Engineer: The target is a bacterial dinitrogenase iron-molybdenum cofactor biosynthesis domain-containing protein.

Target sequence: MSARESSLDAQVDPRFGRCRYFILADPENMSFEAYPNPAADAAGGAGIKAAQFVVSKEAGAVIAGEVGPHALQALEAGKVKVYTVASGTVREVLNNYKSGKL

Starting minibinder: SKKRIMLPVDKPGPFFKLRDGILLYQFDPKSGSVQIGRLADPNDETKYEMKNYPPSSPKYEEAMKIYREAVAAAQ

In silico complex, binder last:
């Protein structure tokens, strides 16, 4: 494992509900926190459980590739905007978000 | 009003542990940023929180001081 690598160089996982981790990032200064996704191994309802986790962390938006309709409803109820992006590094996606390209 | 963005990943990225298992440190040469982290669960080193401090951060000099001290101590 190289000491030179960053979490911002991680690839965005197209899965929302079953991803292994979430990165919670501040696009202004590029600071971030990484959390295990508590829904990754859920027997059912992973999308809703992941959405509830995201709301509990007070995120203003999610940028993900595959967000199911029940997860989308939960995110919208929690006032979380959803942007659909299937690929790219966290850094690339955050930069596009900041520049209005999403 | 909420400004932070949540992004799903399969791996949060590889990290280099520089001190006694509590803090993770990494320098990102592409942005010039320093990353300082802690375990999210003290009993599971695969579960951690990282904060990234770019040069534009008001906390950058403090974060860089912590990073430089950790690297020096590891040598």
């Amino acid at each position: 494992m190289s000491a030179r690598e960053s979490s911002l160089d991680a690839q965005v996982d197209p899965r929302f509900g079953r991803c292994r981790y979430f990165i919670l990032a501040d696009p202004e200064n590029m600071s971030f926190e990484a959390y295990p996704n508590p829904a990754a191994d859920a027997a059912g309802g992973a999308g809703i459980k992941a959405a509830q986790f995201v709301v509990s962390k007070e995120a203003g938006a999610v940028i993900a590739g595959e967000v199911g309709p029940h997860a989308l409803q939960a995110l919208e109820a929690g006032k979380v905007k959803v942007y659909t992006v299937a690929s790219g590094t966290v850094r690339e996606v955050l930069n596009n978000y900041k520049s209005g390209k999403l | 009003s909420k400004k932070r963005i949540m992004l799903p990943v399969d791996k949060p990225g590889p990290f280099f542990k520089l001190r006694d298992g509590i803090l993770l440190y990494q320098f990102d040469p592409k942005s010039g940023s320093v990353q300082i982290g802690r375990l999210a669960d003290p009993n599971d080193e695969t579960k951690y929180e990282m904060k990234n401090y770019p040069p534009s951060s008001p906390k950058y000099e403090e974060a860089m001081k912590i990073y430089r001290e950790a690297v020096a101590a590891a040598q």

Analyst: All structures and binding effects here are computed predictions, not experimental measurements.

Engineer: How is binder substitution D10N expected to compare with the start?

Analyst: Binding is likely comparable. The loop aspartate forms a salt bridge with target R15 but sits near the like-charged target D13. Neutral asparagine hydrogen bonds to both, so losing an attraction may offset relieving a repulsion. The start remains our template, the best design so far.

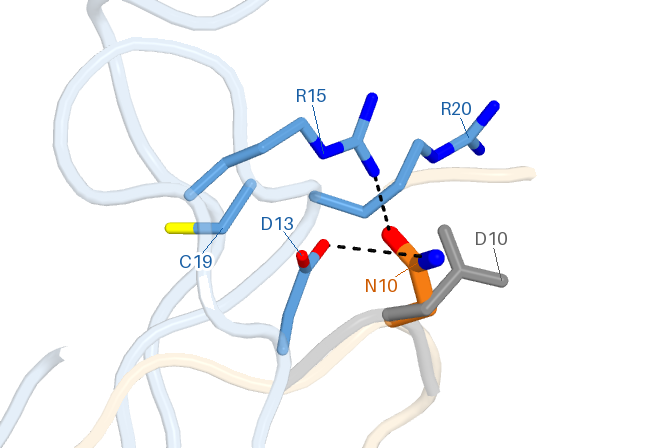
D10N near target D13 and R15, with the old side chain gray, the new one orange and target residues blue. The close-ups each come from a single predicted structure, whose polar contacts are dashed; a bond that most other predictions lack is treated as absent in the text.

Engineer: Should I expect K3P/P14N/F16T to boost binding?

Analyst: No, expect little change, so the template stays. Proline gives up binder K3's salt bridges to target D26 and E28. In another loop, position 14 trades target E5 for A3, and position 16 loses its faint contacts. A new backbone hydrogen bond from binder R4 to target A61 may help compensate.

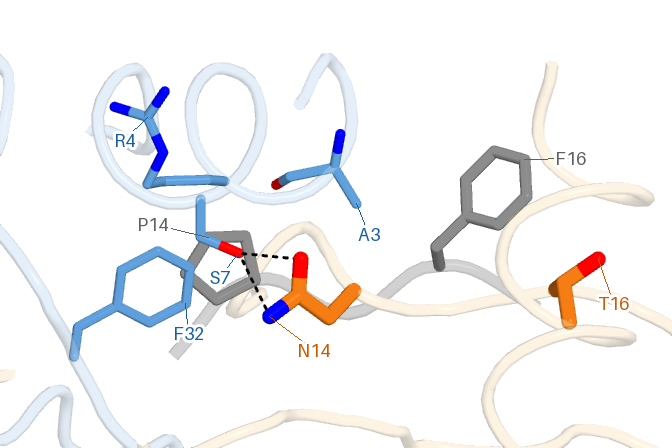
P14N/F16T near target A3, R4 and S7, with the old binder overlaid on the new pose.

Engineer: Is the binder worse after I5L/F15V/K30D?

Analyst: No, it is predicted to bind about the same. In the first strand, leucine keeps isoleucine's contacts with target P27, I63, L94 and Y97, suggesting this hydrophobic patch accepts either shape. Binder V15 makes no lasting contact, while D30 gains a salt bridge to target R4. None is carried forward.

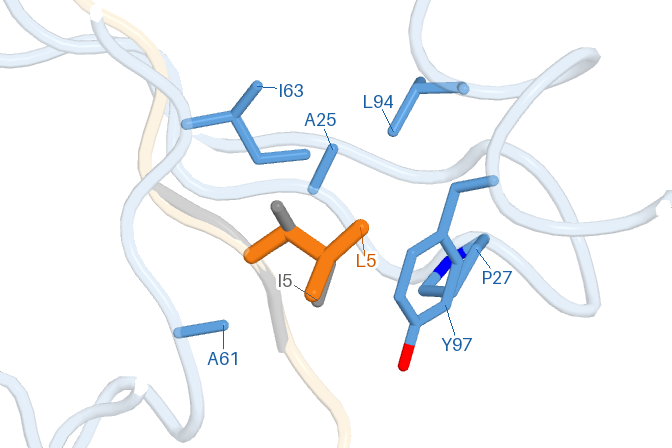
I5L among target P27, I63, L94 and Y97.

Engineer: With K3N/I5Y/D28H, does the binder become less sticky?

Analyst: Yes, it is predicted to be less sticky, and no reliable pose emerges. In the template, K3 pairs with target acids, I5 fills the hydrophobic patch and D28 grazes target S6. Tyrosine may be too bulky for that patch, but the three effects cannot be separated.

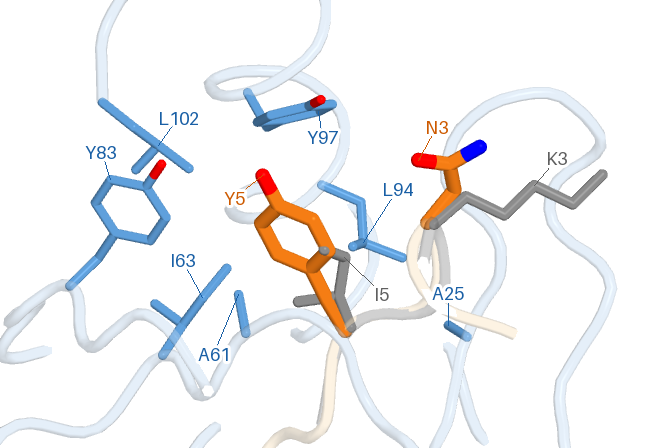
I5Y/K3N with target A25, I63, L94 and Y97.

Engineer: What happens to binding if we go with F27I/S56N?

Analyst: Predicted binding improves, and this design becomes the template. Strand position 27 loses a glancing contact with target A3, while loop residue N56 just reaches target N29. Nearby, binder Y53 gains a hydrogen bond to target E33, and binder S57 settles against target N29. The benefit may therefore be indirect.

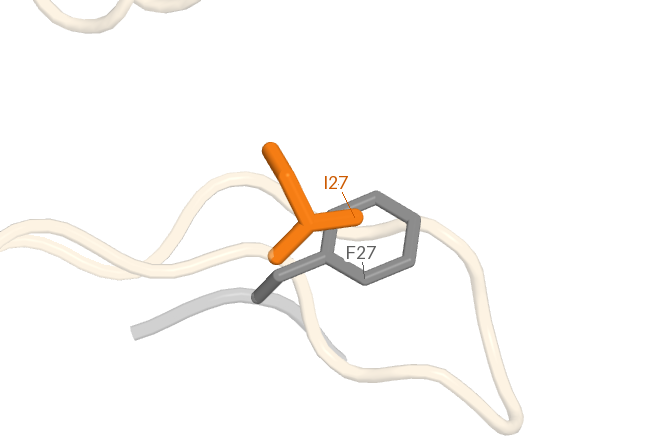
F27I, with the old binder overlaid on the new pose and no target residue close enough to draw.

Engineer: Give me the expected outcome of V9L/R38K/S57D relative to the template.

Analyst: Binding is likely much impaired, with no dependable pose. Binder V9, in the first strand, lies against target A10, Y21 and I23 and makes backbone hydrogen bonds to target R20 and Y21. A longer leucine could disturb that pairing. However, binder S57, which touches target N29, also changes, as does the noncontacting R38.

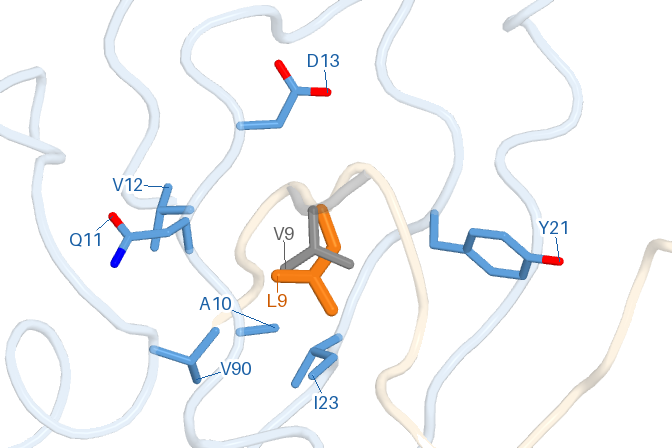
V9L among target A10, Y21 and I23.

Engineer: Should I expect a boost from P12D/N52Y?

Analyst: No, expect a steep decline. The template's loop residue P12 rests on target Y21, its backbone bonding to target S7. Binder N52, in the fifth strand, pairs with target F32. The variant cannot be placed reliably, but replacing a rigid, nonpolar ring with a charge, or crowding the strand, could be responsible.

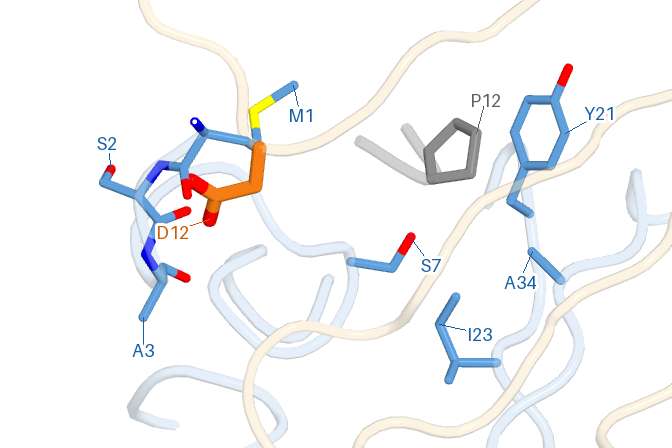
P12D near target S7, Y21 and I23, with the variant overlaid on the earlier pose.

Engineer: Is K2H/N52W/S57N a worse binder than the template?

Analyst: Yes, it is modelled to bind worse. Position 2 leaves target E58, A59 and G60 for E28. Tryptophan loses N52's packing and backbone hydrogen bond with target F32, and position 57 lets go of target N29. Neighbouring contacts disappear too, suggesting that the fifth strand's hold loosens.

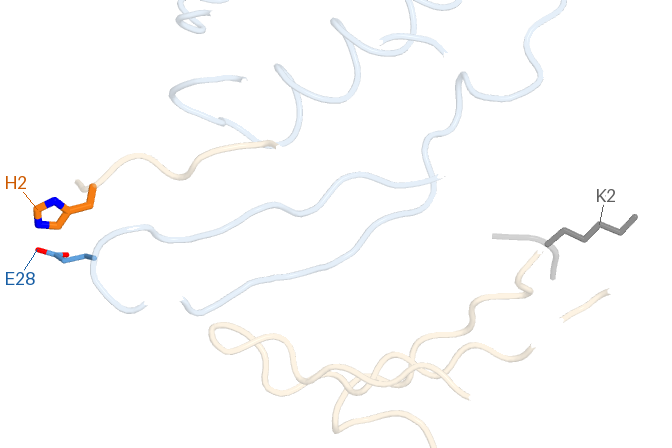
K2H near target E28, with the old binder overlaid on the new pose.

Engineer: Does K2P/S31E/T46S make the binder less sticky?

Analyst: No, it is predicted to become far stickier, and is the new template. Binder S31 has no lasting contact, whereas glutamate reaches from that loop to touch target L8 and form a salt bridge with target R91. Proline sheds K2's contacts, and serine preserves T46's backbone hydrogen bond to target Y21. The new charge pair is a plausible contributor, though this design does not isolate it.

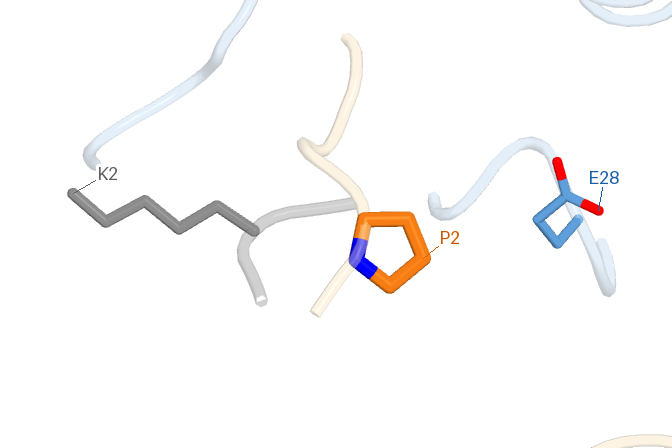
K2P near target E28, with the old binder overlaid on the new pose.

Engineer: What happens with M50Q alone?

Analyst: Computed binding gets much weaker, and the pose becomes uncertain. Binder M50, in the fifth strand, lies against target F32 and shares a backbone hydrogen bond with target A34. Glutamine is similar in length but polar, so this aromatic surface probably needs a hydrophobic partner.

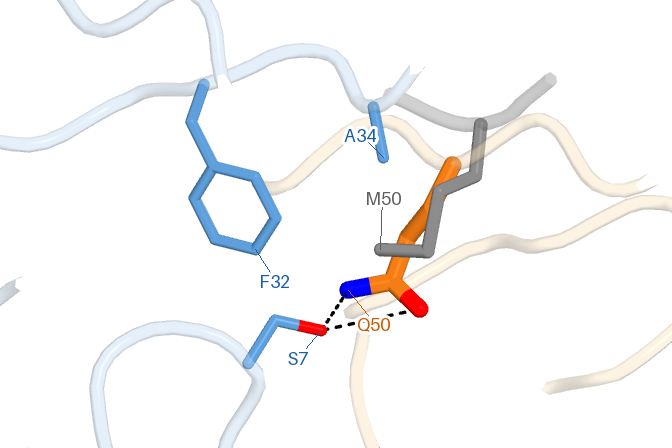
M50Q beside target S7, F32 and A34.

Engineer: How should E31T/N56S/S57D compare with the template?

Analyst: It is likely greatly impaired. Short, neutral threonine loses the salt bridge to target R91 and the packing against target L8. Position 56 still skims target N29, while D57 touches it more lightly than serine does. This fits an important role for binder E31, although the other substitutions may share the cost.

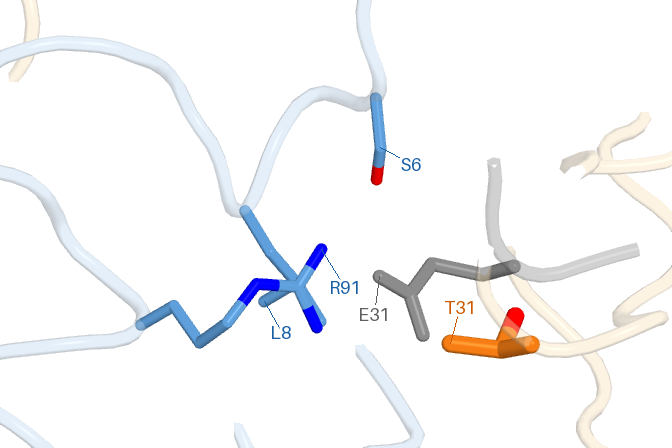
E31T near target S6, L8 and R91.

Engineer: Should I expect R4A/D10R to strengthen binding?

Analyst: No, expect a large decline. Alanine keeps the first strand's backbone bond to target G60 but loses the salt bridge to target E33 and packing against target A25 and D26. Binder R10 touches target D13 but approaches target R15, exchanging one like-charge pairing for another. Either change could hurt.

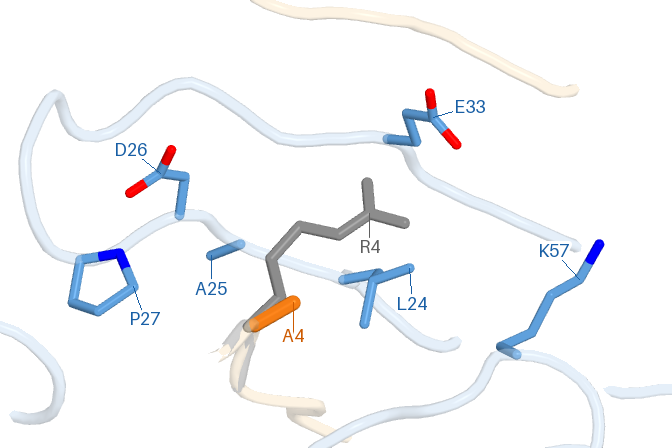
Binder R4A near target L24, A25, D26 and E33.

Engineer: Is the binder worse after K3P by itself?

Analyst: No, it is predicted to bind better, and this becomes the template. Beforehand, binder K3 only rests against target G60; proline brushes target P27, G60 and Y97. Those contacts explain little, but proline may steady the entry to the first strand. Its earlier, neutral appearance involves other substitutions and a template where K3 still has salt bridges to lose.

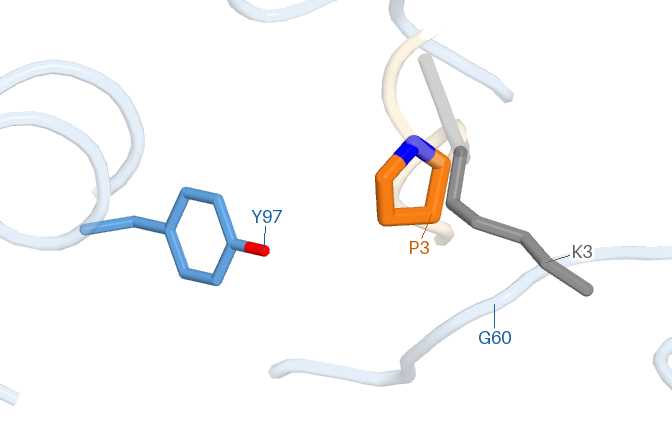
K3P near target G60 and Y97.

Engineer: With P12Y/P54L, does the binder lose stickiness?

Analyst: Yes, it is predicted to be far less sticky, with no trustworthy pose. In the template, P12 nestles against target Y21, I23 and A34, and P54 against target M30 and S31. Larger residues without proline's backbone constraint may spoil the fit of either loop.

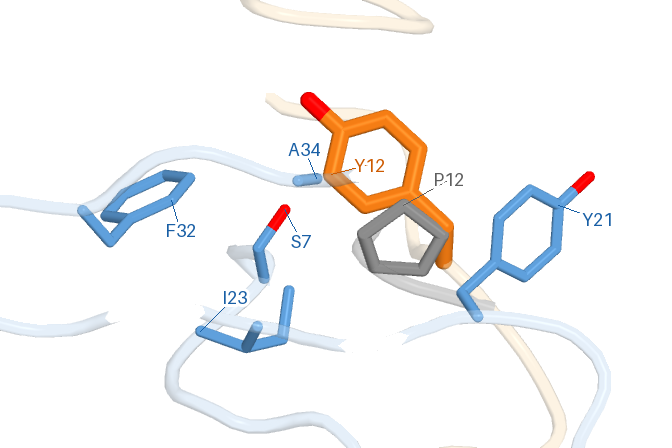
P12Y among target S7, Y21, I23 and A34.

Engineer: What happens if we choose P12K/E31T/N52Y?

Analyst: Expected binding gets much weaker. This design alters three contact points: the proline against target Y21, the glutamate paired with target R91, and the asparagine bonded to the backbones of target M30 and F32. Each substituted position also features in other weakened designs, but without a credible pose the cause stays unresolved.

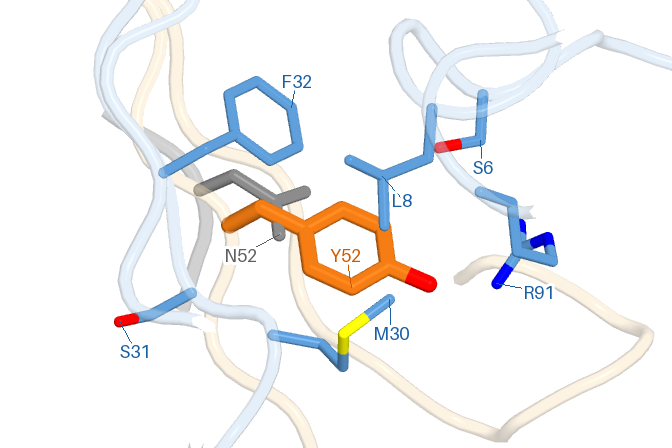
N52Y with target M30, S31 and F32.

Engineer: Report the expected outcome of I5V against the template.

Analyst: Binding is likely impaired. Valine keeps the backbone hydrogen bond to target A25 and still touches target I63 and Y97, but trades target P27 and L94 for A61 and V62. It seems too short to span the patch, whereas leucine, in the earlier comparable design, retains that reach.

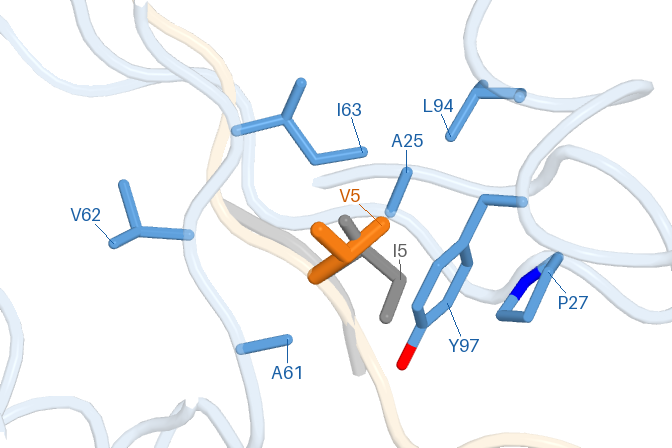
I5V among target P27, A61, V62, I63, L94 and Y97.

Engineer: Is P29Y/K30H/E31Y likely to boost binding?

Analyst: No, expect a sharp decline. In this template loop, P29 meets target R4, K30 forms a salt bridge with target D9, and E31 forms one with target R91. The variant has no reliable placement. Losing both charge pairs and the proline's rigidity could explain the drop.

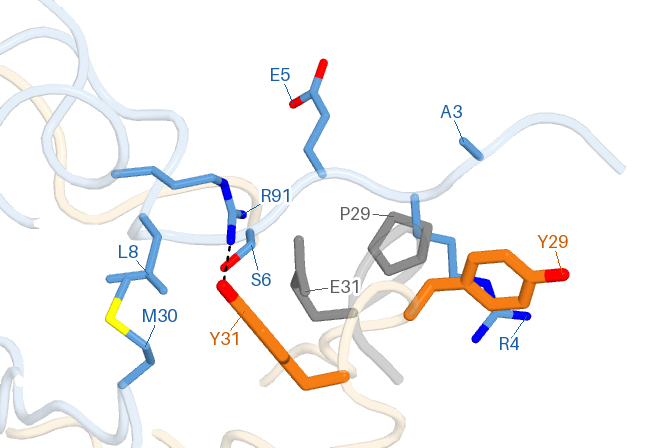
E31Y/P29Y near target R4, S6, L8 and R91.

Engineer: Is M50R/N52Y worse than the template?

Analyst: Yes, it is computed to bind far worse, and its pose is unresolved. Both original residues contact target F32 and hydrogen bond to the target's backbone. Arginine puts a charge where even glutamine is disfavored, and tyrosine may crowd the strand, though its effect is never isolated.

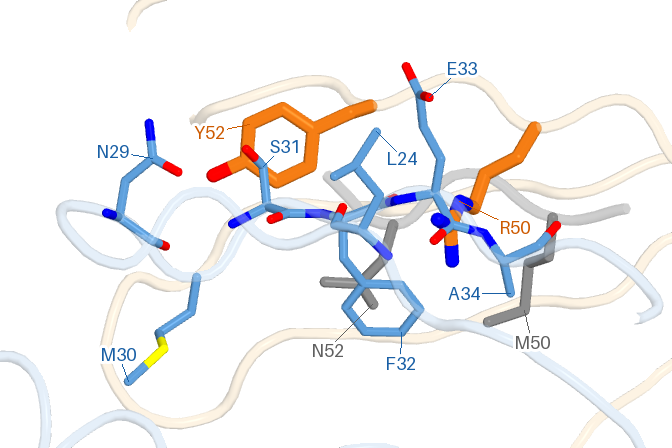
M50R/N52Y near target M30, F32 and A34, with the variant overlaid on the earlier pose.

Engineer: Which design comes out best overall?

Analyst: The one carrying K2P/K3P/F27I/S31E/T46S/S56N. It is predicted to bind far better than the start, with a confidently modelled interface.

Its sequence: SPPRIMLPVDKPGPFFKLRDGILLYQIDPKEGSVQIGRLADPNDESKYEMKNYPPNSPKYEEAMKIYREAVAAAQ

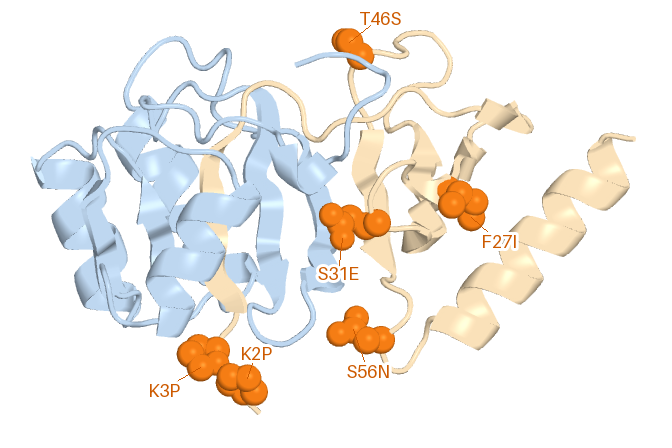
The whole final complex, with the target pale blue, the binder pale orange and side chains that differ from the start as orange spheres.

Engineer: What does this target want from a binder?

Analyst: The predictions favor two binder strands that pair with the target's backbone and cover its hydrophobic surfaces. In the first, I5, M6, L7, P8 and V9 supply the packing, and R4 pairs with target E33. Position 5 suits an aliphatic side chain of isoleucine's or leucine's size. In the fifth strand, they favor hydrophobic M50 against target F32 and a compact, hydrogen-bonding N52.

In the loops, they favor proline at position 3, the existing prolines at 12 and 54, and glutamate at 31 facing target R91. Support for positions 12, 31 and 54 comes from combined substitutions, so it is less certain.

The clearest things to avoid are shortening I5 to valine and making M50 polar. Combined designs also argue against aromatics at binder positions 5 and 52, enlarging V9, replacing P12, and removing the salt bridges of binder R4 and E31.